Biochemist: The target is a putative CheW protein from Thermotogota, and the sequence shown may be one domain of it.
Target sequence: MEEIREFEVLVFKALNQEMAIDVEMVEIVIDKTDITPVPKARKIIEGVINLRGKIIPVISLPTLLAGSDSKENQKKIVIVKIEDVEFGLIVNEVVGVLRTNSSELETNLGKINTYGKKAKGLIKKGTRLIVYLNLEEILREITGSEVA
Starting binder, a minibinder: NEFEEILEFFDDDDEEFEEELKEFYEHFGDKFNPKQLIFILDDEDDDDDDDEDEEEDEEMLEFLKKNFGDEHKENIRRLFRKIRRRLRRRRRRQ

In silico complex, binder last:
């Protein structure tokens, strides 16, 4: 039997679903603030925000994951940092930190592969089904870069 | 170091581009990581190079003025345009 690995995720709501990212990537969660559109930006970029003097791009998960223009009830921005790239995820709400483990994680996505490589799997916690996002893969797909 | 990573990403020996990117990094590197431009700027072909229209993209200039100041906005616009072109070239090779 494989050893069970424990880990923590930040759970939030987007696309009428619960989704999660590794808590280790999260810098801060803020209330939604004014987002300034960027001319000539990728469609997935909502715009930029000014956070303590830094200009931080904000991604639309509905656009990225489903090609949707839905902006309904977006209340929080989750600021993440991956390999010196800081960006925000605008979400409907943040549920909280969840401690989970590999026995609760379904990684065989062949039958439910809605998000392809953008998801690491599906966390099954009781009756909750939580999409475990792969932010590293998402960043790599956007930039066409092998992040070293 | 991040400056060198950007140059290697584009694999480009254009001295003018290199100097423009260096100047941007020196002035605004603490406010805005230039590596994030690769993440932000559109590299799709359906927005063709006609956005270098001689008529000026007033939206871009206003955005740059608000975020980086009036003094540098034209130089930054030129840099952004060069980055977008390089992103498109790189995508086509892949």
């Amino acid at each position: 039997m494989e050893e069970i690995r424990e880990f923590e995720v930040l759970v939030f709501k987007a696309l009428n679903q619960e989704m999660a990212i590794d808590v280790e990537m999260v810098e801060i969660v803020i209330d939604k603030t004014d987002i300034t559109p960027v001319p000539k930006a990728r469609k997935i970029i909502e715009g930029v925000i000014n956070l303590r003097g830094k200009i931080i791009p904000v991604i639309s998960l509905p656009t990225l994951l489903a090609g949707s223009d839905s902006k309904e009830n977006q209340k929080k921005i989750v600021i993440v940092k991956i390999e010196d790239v800081e960006f925000g995820l605008i979400v409907n709400e943040v549920v909280g930190v969840l401690r989970t483990n590999s026995s609760e994680l379904e990684t065989n996505l062949g039958k439910i592969n809605t998000y392809g490589k953008k998801a690491k799997g599906l966390i099954k916690k009781g009756t909750r089904l939580i999409v475990y996002l792969n932010l590293e893969e998402i960043l790599r797909e956007i930039t066409g870069s092998e992040v070293a | 170091n991040e400056f060198e990573e950007i140059l290697e990403f584009f694999d480009d020996d254009d001295e003018e581009f290199e100097e423009e990117l260096k100047e941007f990094y020196e002035h605004f590197g603490d406010k805005f990581n230039p590596k994030q431009l690769i993440f932000i700027l559109d590299d799709e072909d359906d927005d063709d190079d006609d956005d270098e229209d001689e008529e000026e993209d007033e939206e871009m200039l206003e955005f740059l003025k608000k975020n980086f100041g009036d003094e540098h906005k034209e130089n930054i616009r030129r840099l952004f345009r060069k980055i977008r072109r390089r992103l498109r070239r790189r995508r086509r090779r892949q």
Every structure and every binding outcome discussed here is computed, not measured. The first step combines Phe39Leu, on the binder's helix 3, with Asn67Gln, on helix 4. How does it fare?

Structural biologist: Predicted binding is stronger, so both substitutions enter the working design. Phe39 lies against the target's Ile45, Pro57, Ile59, Phe87, Leu139, Ile142 and Thr143. Leu39 keeps Ile59, Phe87, Leu139 and Ile142, and its backbone still hydrogen-bonds to Arg42. Residue 67 touches Ile55 before and after. A smaller nonpolar side chain may suit this greasy patch better, though the two changes are not separated.

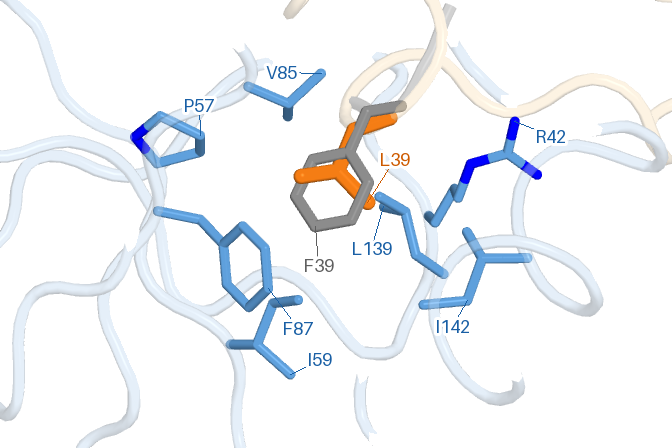
Phe39Leu, with the old side chain gray, the new one orange and target residues, including Ile59, Phe87, Leu139 and Ile142, blue. Throughout, dashed lines are the polar contacts of just the one model drawn; a bond that most other predictions lack is treated as absent in the text.

Biochemist: Next come Phe32Gln and Asp43Ala in loops, Leu39Arg on helix 3 and Glu56Arg on helix 4. What happens?

Structural biologist: This step is strongly disfavored by the calculation, and the working design stays as it was. Arg39 loses Ile59, Phe87 and Leu139, meeting Val85, Ile142 and Thr143 instead. Gln32 has only slight contact with Ile55, where Phe32 rested firmly. Ala43 cannot form Asp43's salt bridge with Arg42, and Arg56 replaces Glu56's salt bridge to Lys40 with a like charge. Placing a charge at 39 among nonpolar residues is probably costly, but four changes share the result.

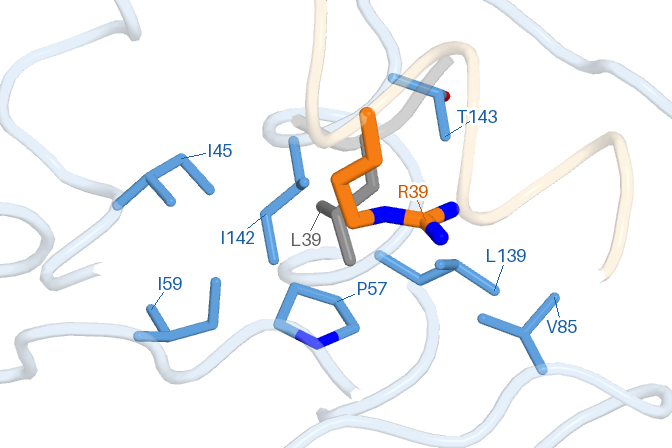
Leu39Arg beside target residues including Ile59, Val85, Leu139, Ile142 and Thr143.

Biochemist: Now Phe9Asp on helix 1, Leu41Tyr in a loop, and Asp53Ser and Glu56Asp on helix 4.

Structural biologist: The combination underperforms the working design in silico and is dropped. Tyr41 looks productive: it covers Lys40 and Ala41, and its side chain hydrogen-bonds to the backbone of Pro39. Asp56 preserves the salt bridge to Lys40, and residue 53 has no target contact either way. Against that, Asp9 loses Phe9's light contact near Thr143, Asp42 loses its backbone pairing with Lys40, and Asp43 loses its salt bridge with Arg42. Those losses may outweigh the tyrosine's gains.

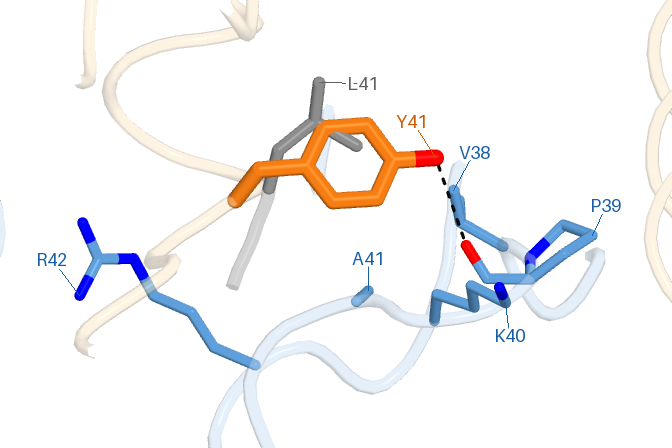
Leu41Tyr near the target's Val38, Pro39, Lys40, Ala41 and Arg42.

Biochemist: What if Leu39Phe is paired with Arg91Tyr on helix 5?

Structural biologist: Predicted binding is weaker, so Leu39 and Arg91 remain. Phe39 recovers contact with Ile45 and Pro57 while keeping the leucine's partners. Tyr91 rests against Thr143, whereas Arg91 sits near the like-charged Arg42. Elsewhere, Asn33 loses its side-chain hydrogen bond to the backbone of Asp84. The added contacts do not explain the decline; crowding by the larger ring at 39 is one possibility.

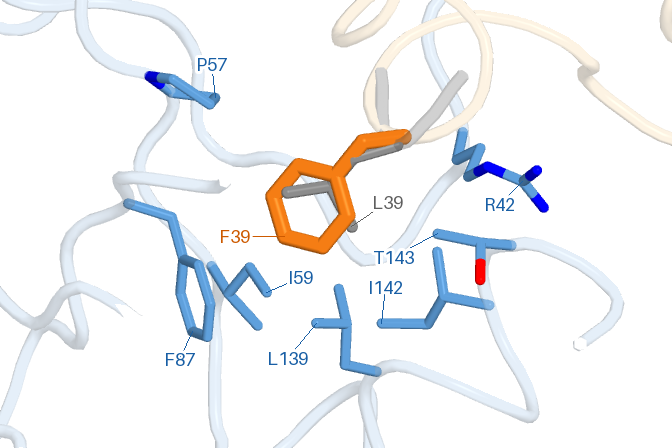
Leu39Phe beside target residues including Pro57, Ile59, Phe87, Leu139 and Ile142.

Biochemist: The next step has Phe9Trp on helix 1, Lys31Phe on helix 2, Leu39Phe on helix 3 and Phe68Trp on helix 4.

Structural biologist: It is predicted to be highly deleterious, and the working design is unchanged. The modelled complex is too uncertain to assign new contacts. At stake are Lys31's backbone pairing with Ile55, Phe68's contact with that same residue, Leu39's nonpolar contacts and Phe9's light touch near Thr143. Adding so much aromatic bulk at once may be hard to accommodate, but no single substitution can be blamed.

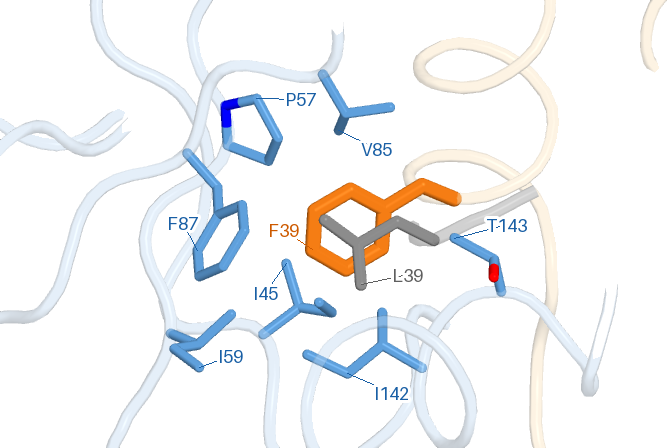
Leu39Phe near target residues including Ile45, Pro57, Ile59, Phe87 and Ile142.

Biochemist: And Leu39Glu with Lys66Leu, the latter on helix 4?

Structural biologist: Predicted binding is far weaker, and neither change is kept. Again the model gives no dependable placement, so only the old contacts can be discussed. Leu39 meets Ile59, Phe87, Leu139 and Ile142, while Lys66 lightly contacts Thr36. A negative charge at 39 is a poor match for that nonpolar group, which is a plausible reason for the drop, though Lys66Leu is present too.

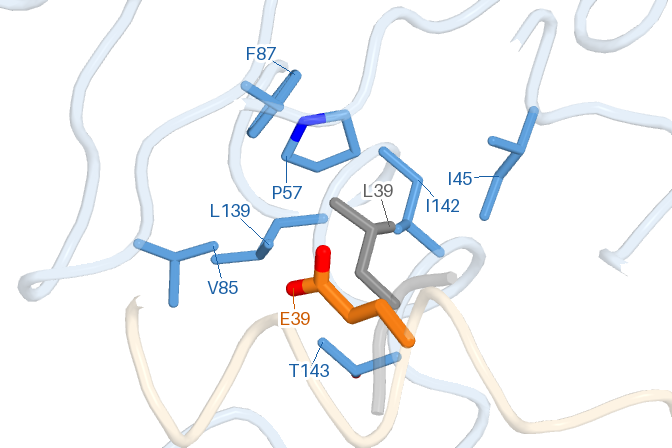
Leu39Glu near target residues including Pro57, Val85, Phe87, Leu139 and Ile142.

Biochemist: Consider Phe3Val on helix 1, Asn33Ser and Asp43Pro in loops, and Asp57Arg on helix 4.

Structural biologist: Together they outperform the working design in silico, and all four are carried forward. Positions 3 and 57 make no steady target contact before or after. Ser33 gives up Asn33's hydrogen bond to the backbone of Asp84, and Pro43 gives up the salt bridge with Arg42. However, neighboring Asp42 now forms a salt bridge with Arg42, and Leu39 gains Ile45 and Pro57. That replacement partner for Arg42 may soften the loss at 43; the source of the overall gain is unresolved.

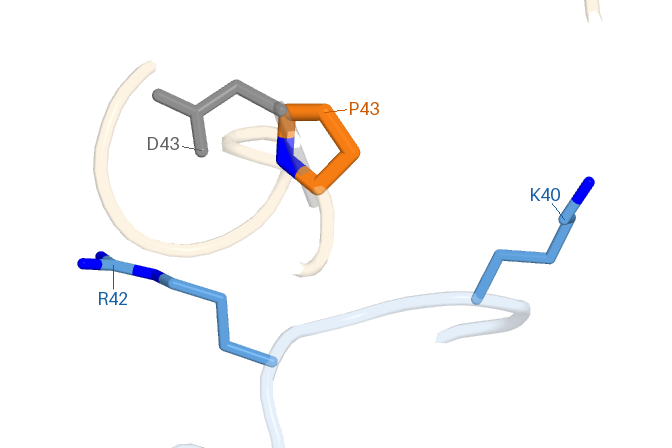
Asp43Pro beside the target's Lys40 and Arg42, with the old binder laid onto the new pose.

Biochemist: From there, take Leu39Phe and Ile40Met on helix 3, Glu44Asn in a loop and Glu59Ala on helix 4.

Structural biologist: The set is disfavored by the calculation, so the working design stands. Phe39 spreads onto Val85, Phe87, Leu139 and Thr143, and Met40 adds Val38 and Ile45 to the existing Pro57 contact. Meanwhile Asn44 loses Glu44's side-chain hydrogen bond to the backbone of Lys43, Ala59 has a weaker hold on Pro39, and Asp42 loses its salt bridge with Arg42. Lost polar pairing may offset the extra nonpolar contact.

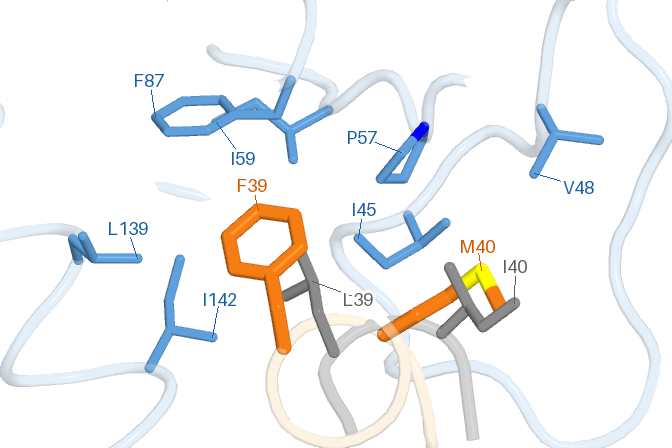
Leu39Phe and Ile40Met beside target residues including Ile45, Pro57, Ile59, Phe87 and Ile142.

Biochemist: Does Gln36Glu on helix 3, combined with Glu59Ala, change anything?

Structural biologist: Hardly: the pair is predicted to be neutral, and it is not adopted. Glu36 keeps the side-chain hydrogen bond to the backbone of Glu86, trades Pro57 for Val85 and gains a salt bridge with Lys54. It also sits near Glu86's like charge, so attraction and repulsion may roughly cancel. Ala59 still contacts Pro39.

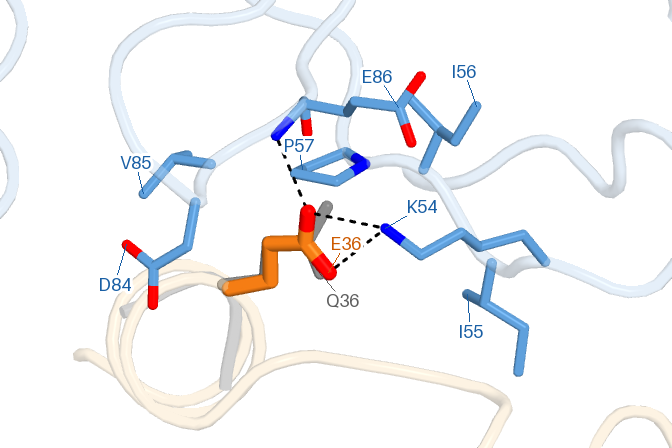
Gln36Glu near target residues including Lys54, Pro57, Val85 and Glu86.

Biochemist: Next, Asp42Asn in the loop after helix 3, with Phe63Tyr on helix 4.

Structural biologist: Predicted binding drops sharply, and the working design keeps Asp42 and Phe63. Asn42 is neutral, so it cannot maintain the salt bridge with Arg42, a likely part of the loss. Tyr63 retains Thr36, Val38, Pro39 and Val48 but leaves Pro37. Nearby, Lys66 loses a hydrogen bond with Thr36. The two substitutions' effects cannot be separated here.

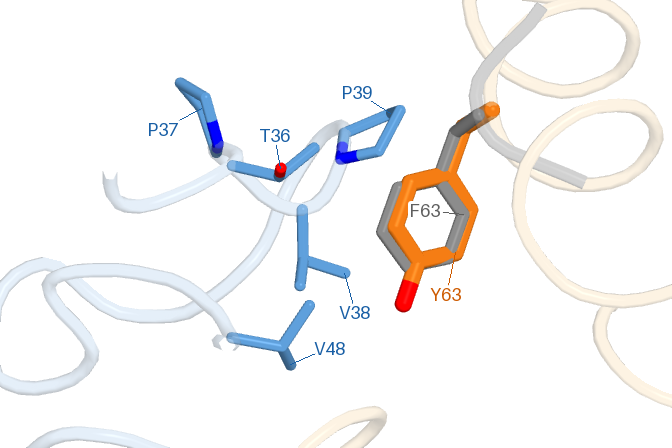
Phe63Tyr among the target's Thr36, Pro37, Val38, Pro39 and Val48.

Biochemist: What about Phe63Tyr with Glu44Tyr instead?

Structural biologist: This version is also predicted to be much weaker, and is set aside. Tyr44 gains backbone pairing and side-chain contact with Lys40, but loses Glu44's hydrogen bond to the backbone of Lys43. Tyr63 leaves Pro37, Val38 and Pro39 for Ile55, and its side chain hydrogen-bonds to the backbone of Asn50. Adding a polar hydroxyl at 63 may disfavor the original nonpolar contacts, though Glu44Tyr could contribute.

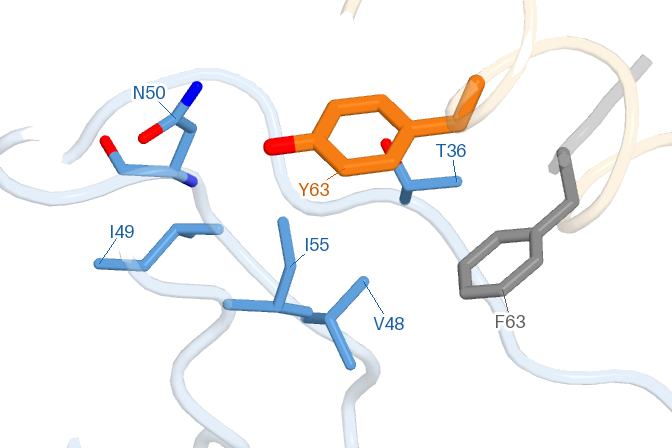
Phe63Tyr near the target's Thr36, Val48, Ile49, Asn50 and Ile55, with the old binder laid onto the new pose.

Biochemist: The following step joins Asp30Pro on helix 2, Glu44Asp in the loop, and Glu59Pro and Phe63Ser on helix 4.

Structural biologist: It falls far below the working design in predicted binding and is rejected. Ser63 keeps only Thr36, including a hydrogen bond, and loses Pro37, Val38, Pro39 and Val48. Pro59 no longer rests against Pro39, and Pro30 loses a slight contact with Lys54. Asp44 gains backbone pairing with Lys40, while Glu56 loses its salt bridge there. Serine's small, polar side chain is a poor substitute for phenylalanine, which probably contributes.

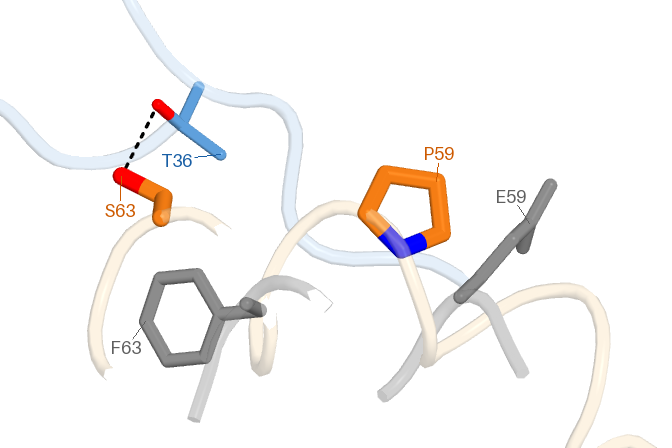
Phe63Ser and Glu59Pro near the target's Thr36, with the old binder laid onto the new pose.

Biochemist: Now Phe9Tyr on helix 1, Tyr25Val on helix 2, Phe32Met in a loop and Gln36Glu on helix 3.

Structural biologist: Predicted binding is stronger, and all four join the working design. Tyr9's side chain hydrogen-bonds to the backbone of Thr143, where Phe9 made only light contact. Met32 still covers Ile55, and position 25 touches nothing on the target. Glu36 keeps its hydrogen bond to the backbone of Glu86 and exchanges Pro57 for Val85. The new polar contact at 9 may help, but the step does not isolate it.

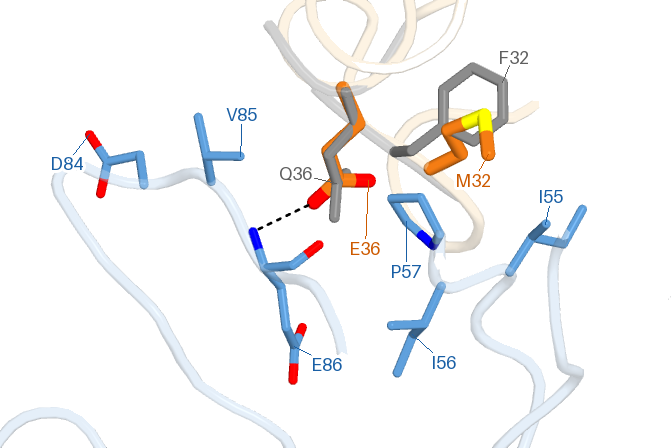
Gln36Glu and Phe32Met near target residues including Ile55, Pro57, Val85 and Glu86.

Biochemist: How does that design take Asp30Asn, Leu41Val, Glu56Ser and Glu59Arg?

Structural biologist: With little change: the calculation rates the result about equal, so the working design is retained. Val41 preserves the backbone hydrogen bond to Arg42, and Asn30 stays only lightly in contact with Lys54. Ser56 loses the salt bridge to Lys40, but Asp45 moves into contact with that lysine, perhaps compensating. Arg59 has a looser contact with Pro39 than Glu59 had.

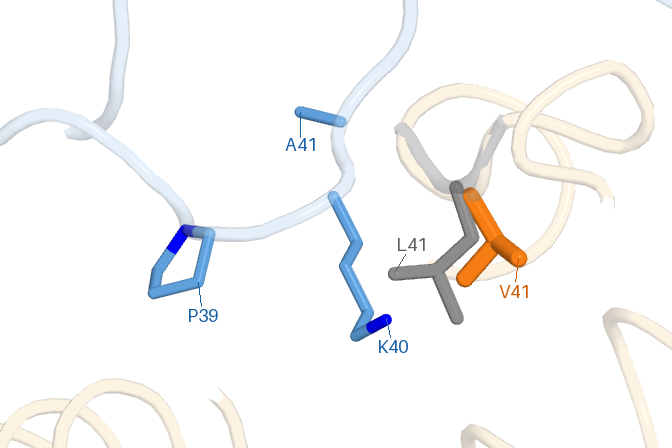
Leu41Val beside the target's Pro39, Lys40 and Ala41.

Biochemist: Then Met32Gln and Asp47Ser in loops, Leu39His on helix 3 and Phe63Tyr on helix 4.

Structural biologist: The combination is predicted to be severely deleterious, and none of it is kept. Its binding arrangement is not modelled reliably. The residues replaced are Met32 against Ile55, Leu39 in its nonpolar patch, Asp47 in a salt bridge with Lys40, and Phe63 against Thr36, Val38, Pro39 and Val48. All four replacements are polar, which probably suits the three nonpolar sites badly.

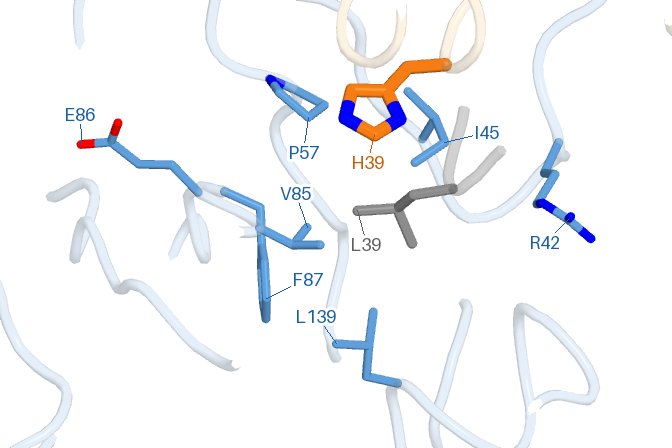
Leu39His near target residues including Arg42, Pro57, Val85, Phe87 and Leu139, with the variant laid onto the earlier design's pose.

Biochemist: Next are Lys35Glu and Glu36Met on helix 3, with Leu41Phe and Asp42Phe in the loop that follows.

Structural biologist: Predicted binding is much weaker, leaving the working design unchanged. Met36 contacts Pro57, Val85 and Glu86 but loses Glu36's side-chain hydrogen bond to Glu86's backbone. Phe41 reaches Val38 and loses its backbone bond to Arg42. Phe42 shifts its backbone pairing from Lys40 to Arg42 and meets Thr143 and Gly144. Glu35 rests against Val85, close to where Lys35 lightly touched Glu83 and Asp84. Removing a positive charge near those acids may hurt, among other possible causes.

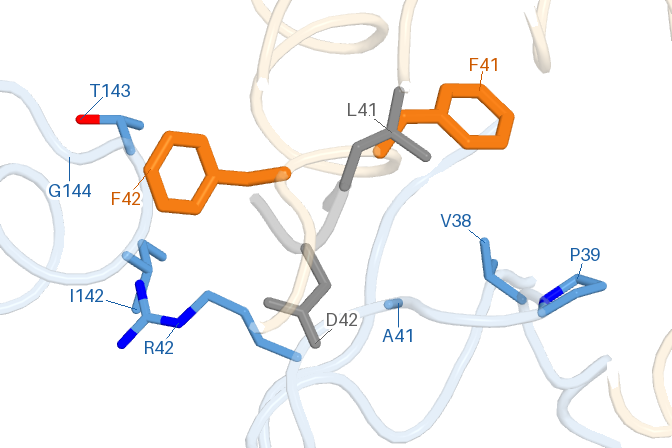
Asp42Phe and Leu41Phe near target residues including Val38, Arg42, Thr143 and Gly144.

Biochemist: What follows from Asp45Glu in a loop, with Glu59Arg, Phe63Met and Phe68Glu on helix 4?

Structural biologist: A large predicted loss, so these changes are discarded. Glu45 gains contact with Lys40, but Glu68 abandons Ile55, which Phe68 covers. Met63 keeps Thr36 and Val48, adds Ile49, Asn50 and Ile55, and loses Val38 and Pro39. Arg59 has only faint contact with Thr36 and Pro37, and Glu56 loses its salt bridge to Lys40. Replacing a nonpolar ring with a charge at 68 is a likely contributor.

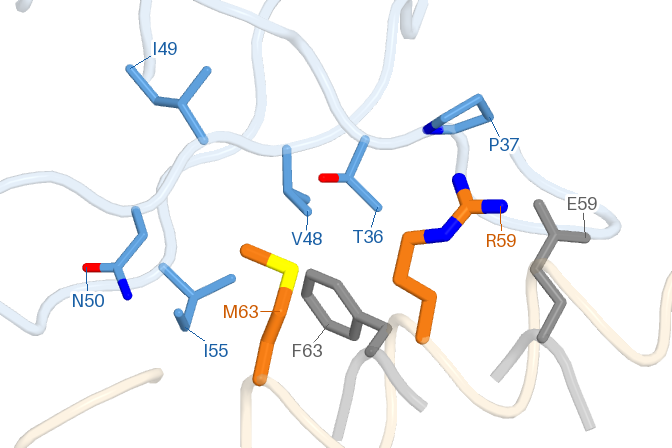
Phe63Met and Glu59Arg near target residues including Thr36, Pro37, Val48, Asn50 and Ile55, with the old binder laid onto the new pose.

Biochemist: And Leu41Arg with Lys66Tyr?

Structural biologist: The pair underperforms in silico, and the working design is kept. Arg41 retains the backbone hydrogen bond to Arg42, and Tyr66, like Lys66, only grazes Thr36. Losses appear elsewhere: Leu39 leaves Leu139, while Met60 and Arg84 leave Lys40. Another positive charge close to Lys40 and Arg42 may be unfavorable.

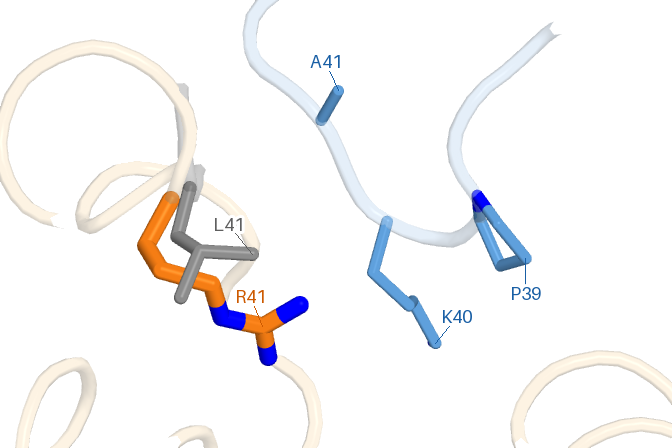
Leu41Arg beside the target's Pro39, Lys40 and Ala41.

Biochemist: Which design is the overall best?

Structural biologist: It is the one reached with Phe9Tyr/Tyr25Val/Phe32Met/Gln36Glu, which also carries the two earlier sets of accepted changes. Its predicted binding is much stronger than the starting binder's, and its interface is modelled with confidence.
Best design: NEVEEILEYFDDDDEEFEEELKEFVEHFGDKMSPKELILILDPEDDDDDDDEDEEEREEMLEFLKKQFGDEHKENIRRLFRKIRRRLRRRRRRQ

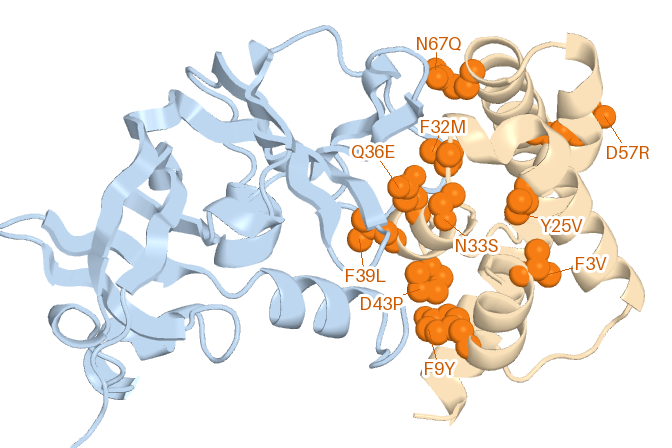
The whole final complex, with the target pale blue, the binder pale orange and side chains that differ from the start shown as orange spheres.

Biochemist: So what does this target want from a binder?

Structural biologist: The predictions favor a nonpolar center with polar contacts around it. At 39, leucine is the preferred side chain: every step restoring phenylalanine loses, and those bringing arginine, glutamate or histidine lose heavily, though always with other changes. At 63, phenylalanine suits Thr36, Val38, Pro39 and Val48; tyrosine, serine and methionine all appear in strongly disfavored sets. Nonpolar residues at 32 and 68 cover Ile55, with methionine acceptable at 32.

Around that center, the target's Lys40 and Arg42 call for acidic partners and backbone pairing. Asp42 is worth keeping, since both sets replacing it fall sharply. Asp47 and Glu56 pair with Lys40, although a set containing Glu56Ser is neutral. Position 41 mainly contributes its backbone: valine is tolerated in company, while sets with tyrosine, phenylalanine or arginine decline. At 36, glutamine or glutamate can hydrogen-bond to Glu86's backbone, and Tyr9 can do the same with Thr143's. Position 59 is more forgiving, with alanine and arginine each present in a neutral set.

The main things to avoid are charge in the nonpolar center, extra positive charge beside Lys40 and Arg42, and the assumption that more contact means better binding. Phe39 shows the last point: it touches more of the target than Leu39, yet the predictions consistently prefer the sets with leucine.